# Reading an antibody interface with an anti-sigma factor antagonist

The target is an anti-sigma factor antagonist from Bacillota: MKNITIPENFSVEEASEYRKKLNELIENGEKDFTLDFSNCTFIDSTGLGVLVGVYKKCNELNGNFVVQSITNPQVLKIFKLTRLDKVFNIAK

The starting antibody Fv, with VH and VL each numbered sequentially: VH: QLQLQESGPGLVKPSETLTLTCTVSGGSISNRKAFWVWIRQPPGKGLEWIGHIYPSGAAFYNPSLKSRVTVSVDTSKNQFSLKLNSVAATDTALYYCARVDKKYGFGALDIWGQGTLVTVSS VL: QSALTQPASVSGSPGQSITISCTGTSSDVLYTYDMSWYQQHPGKAPELMIYKASNRLSGVSDRFSGSKSGNTASLTISGLQAEDEADYYCSSYTFNPQLVFGGGTKLTVL

This is the structural model for those sequences.
């Protein structure tokens, strides 16, 4: 299980960096991820796109994808509005 | 002491291309905690976002202008630029460059240039 | 129409408090994280006053305060003074990463 800390702002450039990082881990055989959102106060469509992409790859590999510690109310609202709170395994 | 200064022509003929440059001084355009914005204001009217660009070169545009606009960054000159094709009288405006410093949030333009008036006239 | 709606004008007398609203009105309203406020005096560039809905930029008078409830941000100016006469704009950063401005509000001090 790889623990990945999401940055304060998960948009555009940060999303690109984490897409590369997570895809490289998957190519090297990782299939189980916990993504820690305790520091994240901003996410947009570019950041959510990374999560969806990695989630799909984890499912194809029969791995686990967990989003945890969403502490910011506006970030939580984004997950609810996009219904990704019904798709992802969200932990405290 | 970061400062922004717009430069470019004050008069452009209809159907031609407007090119403006913003020079960043007292700071680096490559600062990844910031991104760079073009805004315009037609005389007597409100502010309109044109587009913005991150230090990486990733750019985003107002959908109403997207077919005609390009924003670019030149890190060697510490500058970013606006190119607006096929201008018309409705493109007459005061053009501003500005910075977003992400610590103030992505919608907060904390430093502005003084603006440069561009008139589109034959 | 802007995706952010402001009243076209507001007025008040010296010493009064006034409030300017900014409401997200797009049918694709992407709930914005941050609303920012700018003051623009005639012939000058806009200046950032309030960021993240309620935080004053350094150097901004404490007579200016911001708040947000739902899709509506508010800028309140207390102890109104003649130099507060200006245009005021709100802005936000949307989910589809776009910057948007409100249409602006002209404040007149009577």
């Amino acid at each position: 299980m790889k623990n990945i800390t999401i940055p304060e702002n998960f948009s555009v450039e940060e999303a690109s960096e984490y897409r590369k990082k997570l895809n490289e881990l998957i190519e090297n055989g990782e299939k189980d991820f916990t993504l820690d959102f305790s520091n994240c106060t901003f996410i947009d469509s570019t950041g959510l796109g990374v999560l969806v992409g990695v989630y799909k790859k984890c499912n194809e590999l029969n791995g686990n994808f967990v989003v945890q510690s969403i502490t910011n109310p506006q970030v939580l609202k984004i997950f609810k509005l996009t219904r990704l709170d019904k798709v992802f395994n969200i932990a405290k | 002491q970061l400062q922004l200064q717009e430069s470019g022509p004050g008069l452009v003929k209809p159907s031609e291309t407007l090119t403006l440059t913003c020079t960043v001084s007292g700071g680096s355009i490559s600062n990844r905690k910031a991104f760079w914005v073009w805004i315009r204001q037609p005389p007597g009217k409100g502010l309109e976002w044109i587009g913005h660009i991150y230090p990486s070169g990733a750019a985003f545009y107002n959908p109403s202008l997207k077919s005609r606009v390009t924003v670019s960054v030149d890190t060697s000159k510490n500058q970013f630029s606006l190119k607006l094709n096929s201008v018309a009288a409705t493109d007459t405006a005061l053009y501003y460059c500005a910075r977003v410093d992400k610590k103030y949030g992505f919608g907060a333009l904390d430093i502005w240039g003084q603006g440069t008036l561009v008139t589109v006239s034959s | 129409q802007s995706a952010l709606t402001q009243p076209a004008s507001v007025s008040g007398s010296p010493g009064q408090s006034i409030t300017i609203s900014c409401t997200g009105t797009s049918s694709d309203v992407l709930y914005t994280y941050d609303m920012s406020w700018y003051q623009q005096h005639p012939g000058k560039a806009p200046e950032l006053m309030i960021y993240k809905a309620s935080n004053r930029l350094s150097g901004v008078s404490d007579r200016f305060s911001g708040s947000k409830s739902g899709n509506t941000a508010s800028l309140t100016i207390s102890g109104l003074q003649a130099e507060d006469e200006a245009d005021y704009y709100c802005s936000s950063y949307t989910f589809n990463p776009q910057l948007v401005f409100g249409g602006g509000t002209k404040l007149t001090v009577l």

Every structure and every effect on binding described here is computed, not measured.

## 1. VH Y54N + VL Y33L

VH Y54 rests against the target's V12 and E13. VL Y33 contacts target F42, Q74 and I78 and hydrogen-bonds to the I43 backbone. Is this mutant a weaker or stronger partner than the start?

Prediction: Far weaker. No reliable pose emerges, and the start remains the incumbent, the best design so far. Losing either ring could be responsible.

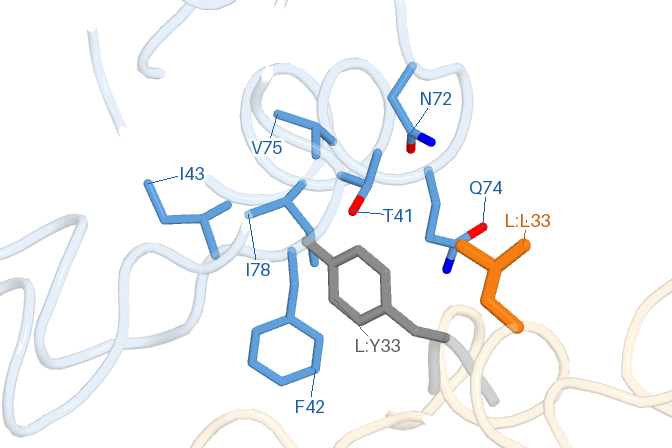
VL Y33L overlaid on the earlier pose, old side chain gray and new orange, with target residues including F42, I43 and I78 in blue. Only one of the repeated predictions is pictured each time, with dashes for its possible hydrogen bonds; a bond that most other predictions lack is treated as absent in the text.

## 2. VH K102D + VL Y33N

VH K102 forms a salt bridge with target E14, while VL Y33 lies against target F42 and I78. Do these changes help or hurt?

Prediction: They hurt badly, leaving no trustworthy pose. Aspartate may repel E14, and asparagine offers little hydrophobic surface, but this mutant cannot separate the two effects.

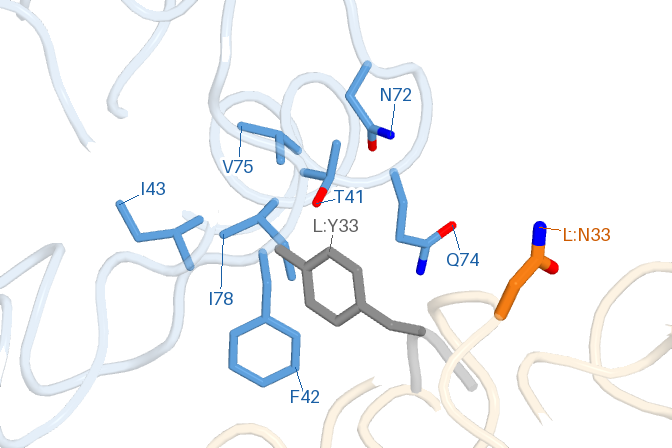
VL Y33N overlaid on the earlier pose, near target F42, I43, Q74 and I78.

## 3. VL F95K + P97R

In CDR-L3, F95 nestles against target D44, S45, L48 and I78, and its backbone hydrogen-bonds to S45. VL P97 grazes target D44, S45 and T46. Does binding drop?

Prediction: Yes, steeply, and the binder cannot be placed with confidence. Two long, charged side chains probably fit this partly hydrophobic patch poorly, despite the nearby acidic D44.

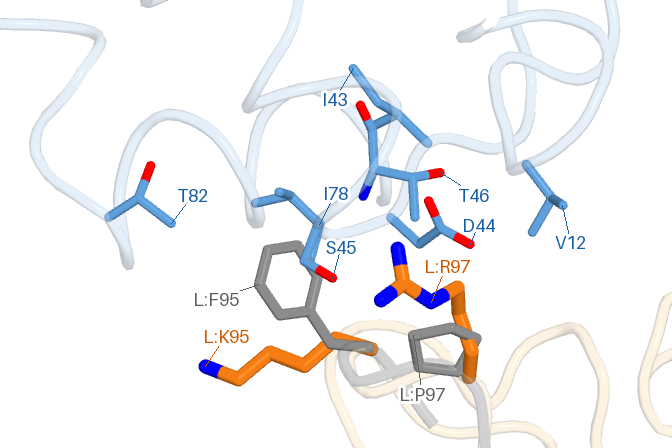
VL F95K + P97R overlaid on the earlier pose, near target D44, S45, T46 and I78.

## 4. VL F95P

This change removes the ring that contacts target L48 and I78, without adding charge. Does proline hurt or help?

Prediction: It hurts. The backbone hydrogen bonds to target S45 survive, and VL N96 also bonds to that serine, but the packing is gone. Hydrogen bonds apparently cannot replace it.

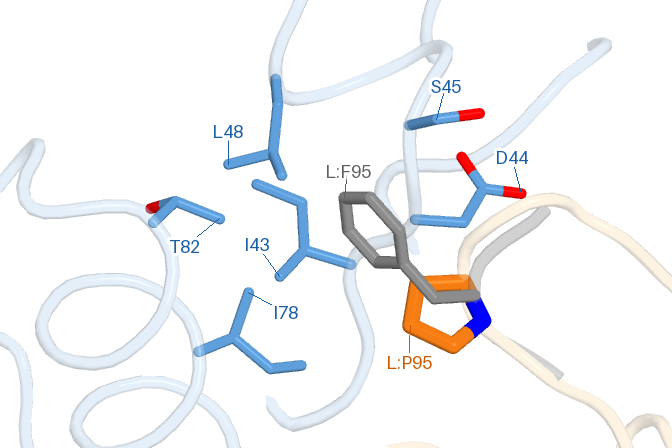
VL F95P beside target D44, S45, L48 and I78.

## 5. VH F106H

In CDR-H3, F106 leans on target N9, S11 and F42. Does histidine make a weaker or stronger partner?

Prediction: Stronger, and this mutant becomes the incumbent. VH H106 still meets F42 and now hydrogen-bonds to N9. A ring with polar nitrogens seems well suited to a spot where aromatic and polar residues meet.

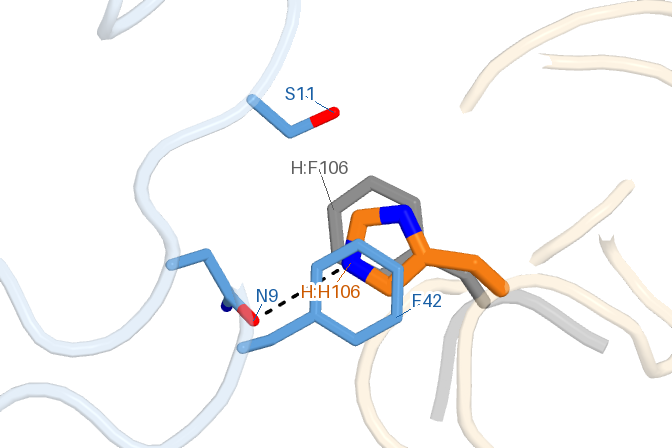
VH F106H beside target N9, S11 and F42.

## 6. VH H106L + VL Y31T

VH H106 spans target N9 and F42. VL Y31 currently contacts target F42, D44 and I78 and hydrogen-bonds to the I43 backbone. Does replacing both help or hurt?

Prediction: It hurts. Leucine touches N9 and F42 without a hydrogen bond, and threonine only brushes target K77. A new salt bridge from VL K52 to target E8 apparently cannot offset the combined losses.

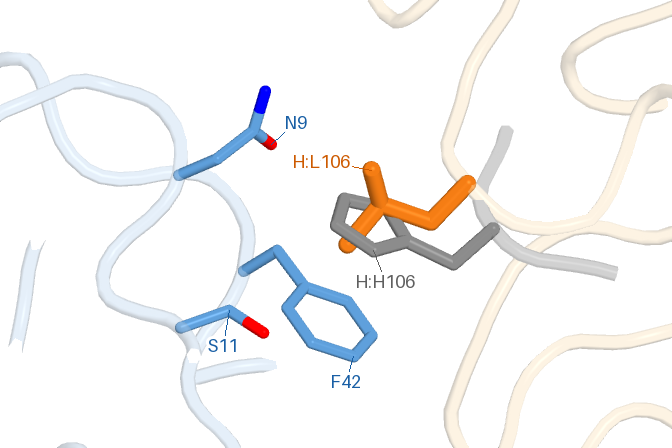
VH H106L beside target N9, S11 and F42.

## 7. VH A58I + VL T32F

VH A58, in CDR-H2, hardly reaches target V12. VL T32, in CDR-L1, makes no lasting contact. Does binding drop with larger side chains?

Prediction: No, it climbs, and both changes carry forward. VH I58 packs against V12, while VL F32 has no consistent partner. Better hydrophobic coverage of V12 is a plausible reason, though neither change is tested alone.

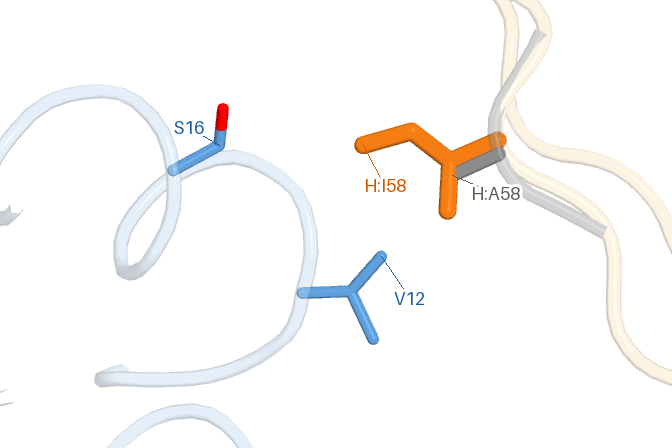
VH A58I beside target V12 and S16.

## 8. VL Y93L

In the incumbent, this CDR-L3 tyrosine hydrogen-bonds to target S11 and D44 and presses against F42 and D44. Is binding hurt or helped by leucine?

Prediction: Hurt. VL L93 only skims F42. Nearby, VL N96 gains a backbone hydrogen bond to target S45, and VL P97 trades target T46 for V12. The position probably needs tyrosine's reach, its hydroxyl, or both.

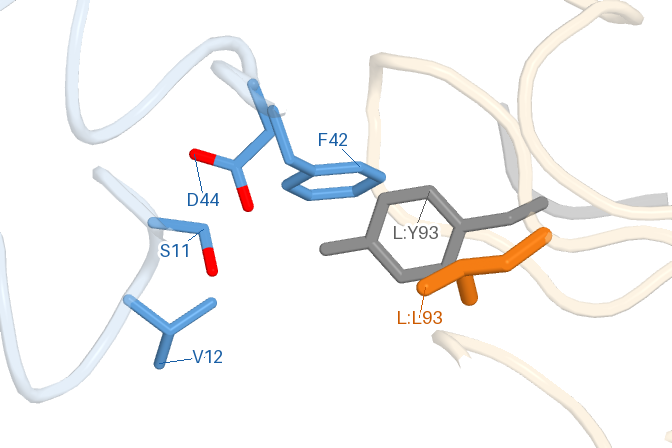
VL Y93L beside target S11, V12, F42 and D44.

## 9. VL M35A

This CDR-L1 methionine has no stable contact with the target. Is the alanine mutant a weaker or stronger partner?

Prediction: Stronger, making it the new incumbent. Alanine also stays off the target, but VL F32 now packs against target I78 and L81, and VH R32 against target E13. VL Y33 loses its contact with target Q74. The smaller side chain may act indirectly, letting the loop settle differently.

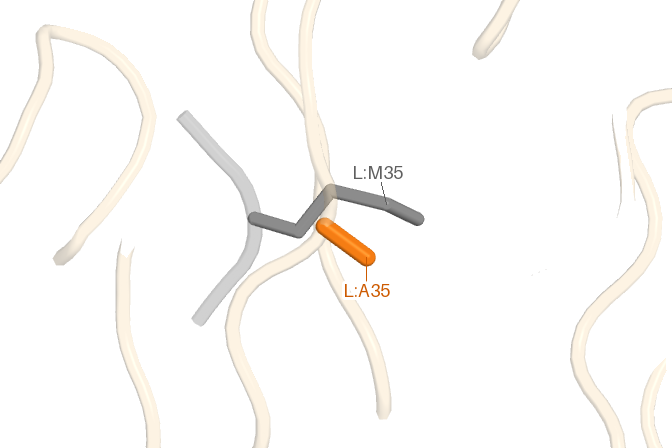
VL M35A, with no target residue near enough to show.

## 10. VH K102N

This CDR-H3 lysine pairs with the negative charge of target E14. Does neutral asparagine help or hurt?

Prediction: It hurts greatly. The salt bridge disappears, and asparagine just grazes target N9. VH S56 also loses its packing with target E13, and VL N96 its hydrogen bond to target S45. The charge pair seems to anchor the wider interface.

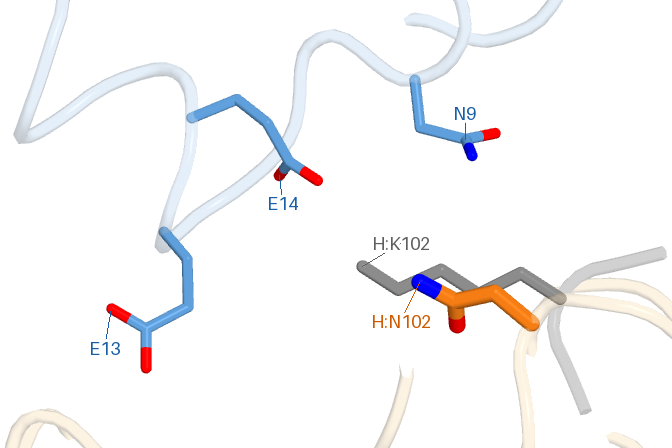
VH K102N beside target N9, E13 and E14.

## 11. VL F32Y

VL F32 lies against I78 and L81 on a target helix. Does binding drop when its ring gains a hydroxyl?

Prediction: No, it holds steady, and the incumbent stays. Tyrosine keeps both contacts and adds a backbone hydrogen bond to target Q74. The shared ring probably does the useful work.

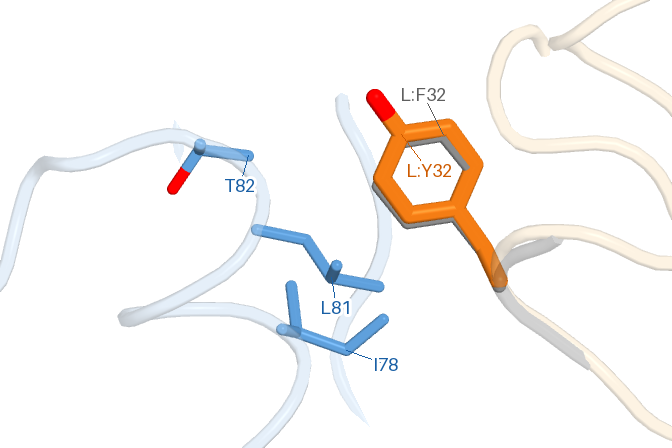
VL F32Y beside target I78, L81 and T82.

## 12. VH I58K + VL Y31G

VH I58 now touches target V12 and E13, while VL Y31 has shifted onto target L81. Do these changes hurt or help?

Prediction: Neither, so they are not kept. Lysine still packs against V12, presumably through its hydrocarbon stem, and glycine's backbone hydrogen-bonds to target K77. Both positions may be tolerant, or their effects may cancel.

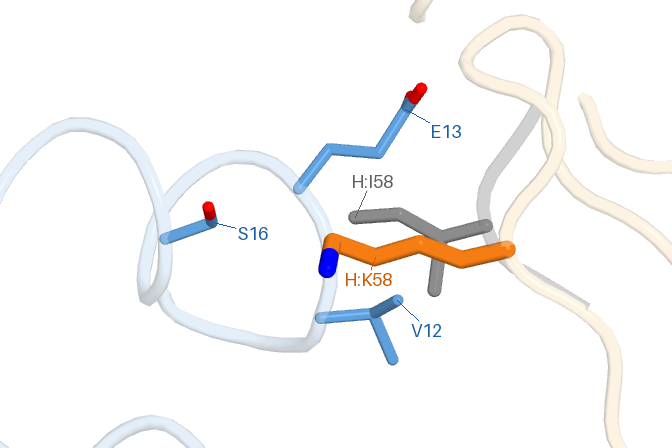
VH I58K beside target V12, E13 and S16.

## 13. VL D34S

This CDR-L1 aspartate makes only glancing contact with target Q74. Is the serine mutant a weaker or stronger partner?

Prediction: Apparently neither, and the incumbent stands. Serine makes no persistent contact, suggesting there is little to lose here.

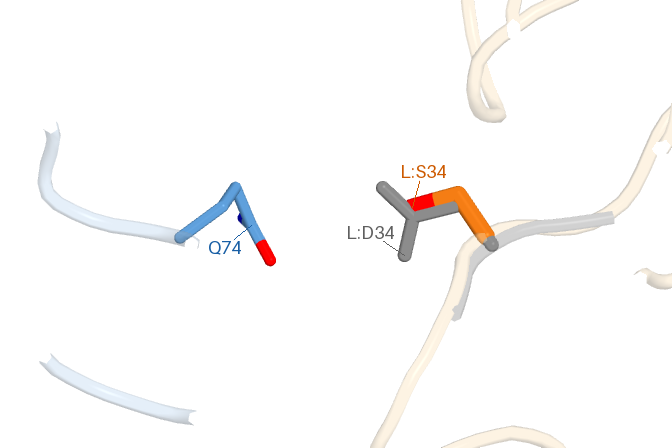
VL D34S near target Q74.

## 14. VH Y54S + VL P97T

VH Y54 covers target V12 and E13, and VL P97 sits against target V12 and T46. Do small polar replacements help or hurt?

Prediction: They hurt severely. Serine contacts and hydrogen-bonds to E13 but loses V12, and threonine makes only faint contacts. VH R32 and S56 stop packing against E13, as does VH H106 against target N9. Uncovering V12 is a likely cost, to which both changes could contribute.

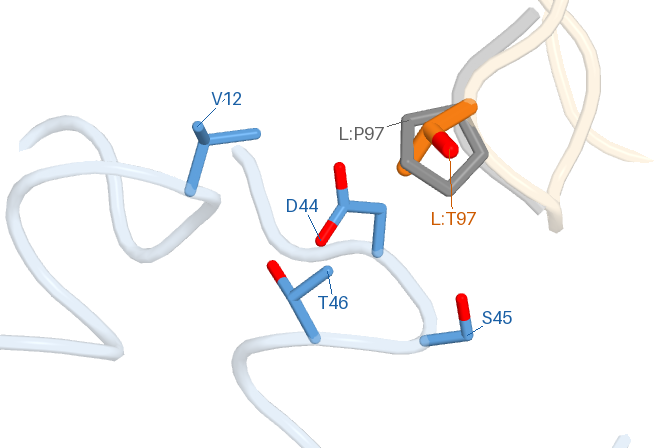
VL P97T beside target V12, D44, S45 and T46.

## 15. VL Y33N

VL Y33 still fits against target F42 and I78 and hydrogen-bonds to the I43 backbone. Does binding drop with this change alone?

Prediction: Yes, sharply. Asparagine loses those contacts and scarcely reaches target Q74. VL Y93 stops packing against target D44, and VL N96 loses its bond to target S45. Separating the like charges of VL K68 and target K77 does not compensate. Losing this tyrosine may also help explain mutants 1 and 2.

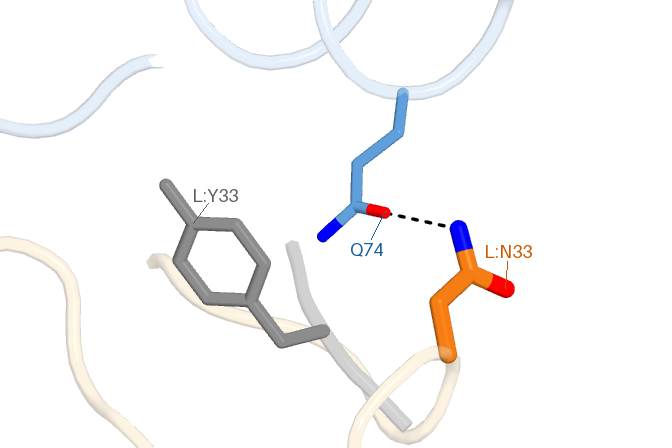
VL Y33N near target Q74, with the old binder overlaid on the new pose.

## What this target wants

The best design carries VH A58I + F106H and VL T32F + M35A, and is predicted to bind far better than the start: VH: QLQLQESGPGLVKPSETLTLTCTVSGGSISNRKAFWVWIRQPPGKGLEWIGHIYPSGIAFYNPSLKSRVTVSVDTSKNQFSLKLNSVAATDTALYYCARVDKKYGHGALDIWGQGTLVTVSS VL: QSALTQPASVSGSPGQSITISCTGTSSDVLYFYDASWYQQHPGKAPELMIYKASNRLSGVSDRFSGSKSGNTASLTISGLQAEDEADYYCSSYTFNPQLVFGGGTKLTVL

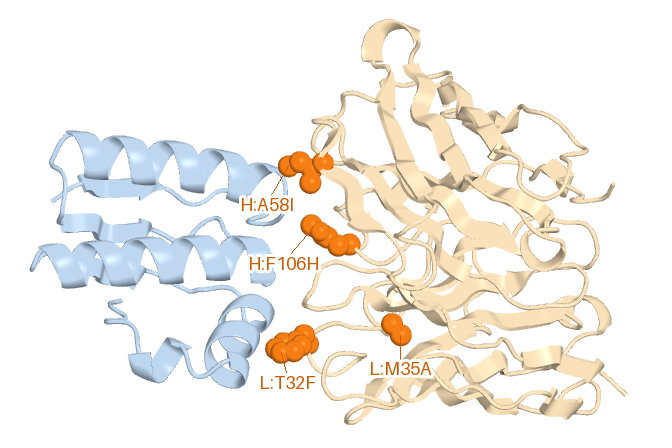
The final complex, target pale blue and binder pale orange, with side chains that differ from the start as orange spheres.

The predictions favor aromatic rings over the target's hydrophobic F42, L48, I78 and L81. That means tyrosine at VL 33 and 93, where it both packs and hydrogen-bonds, phenylalanine at VL 95, and either ring at VL 32. Away from the contact surface, alanine is preferred to methionine at VL 35.

On VH, they favor positive charges facing the acidic helix, with K102 at target E14 and R32 at target E13 and E17, though R32 is never varied. Histidine suits VH 106, between target N9 and F42. Target V12 appears best kept covered by VH Y54, a longer side chain at VH 58, and VL P97.

They disfavor neutralizing VH K102, putting positive charges at both VL 95 and 97, and trading the central rings for smaller side chains, even when a hydrogen bond comes in exchange.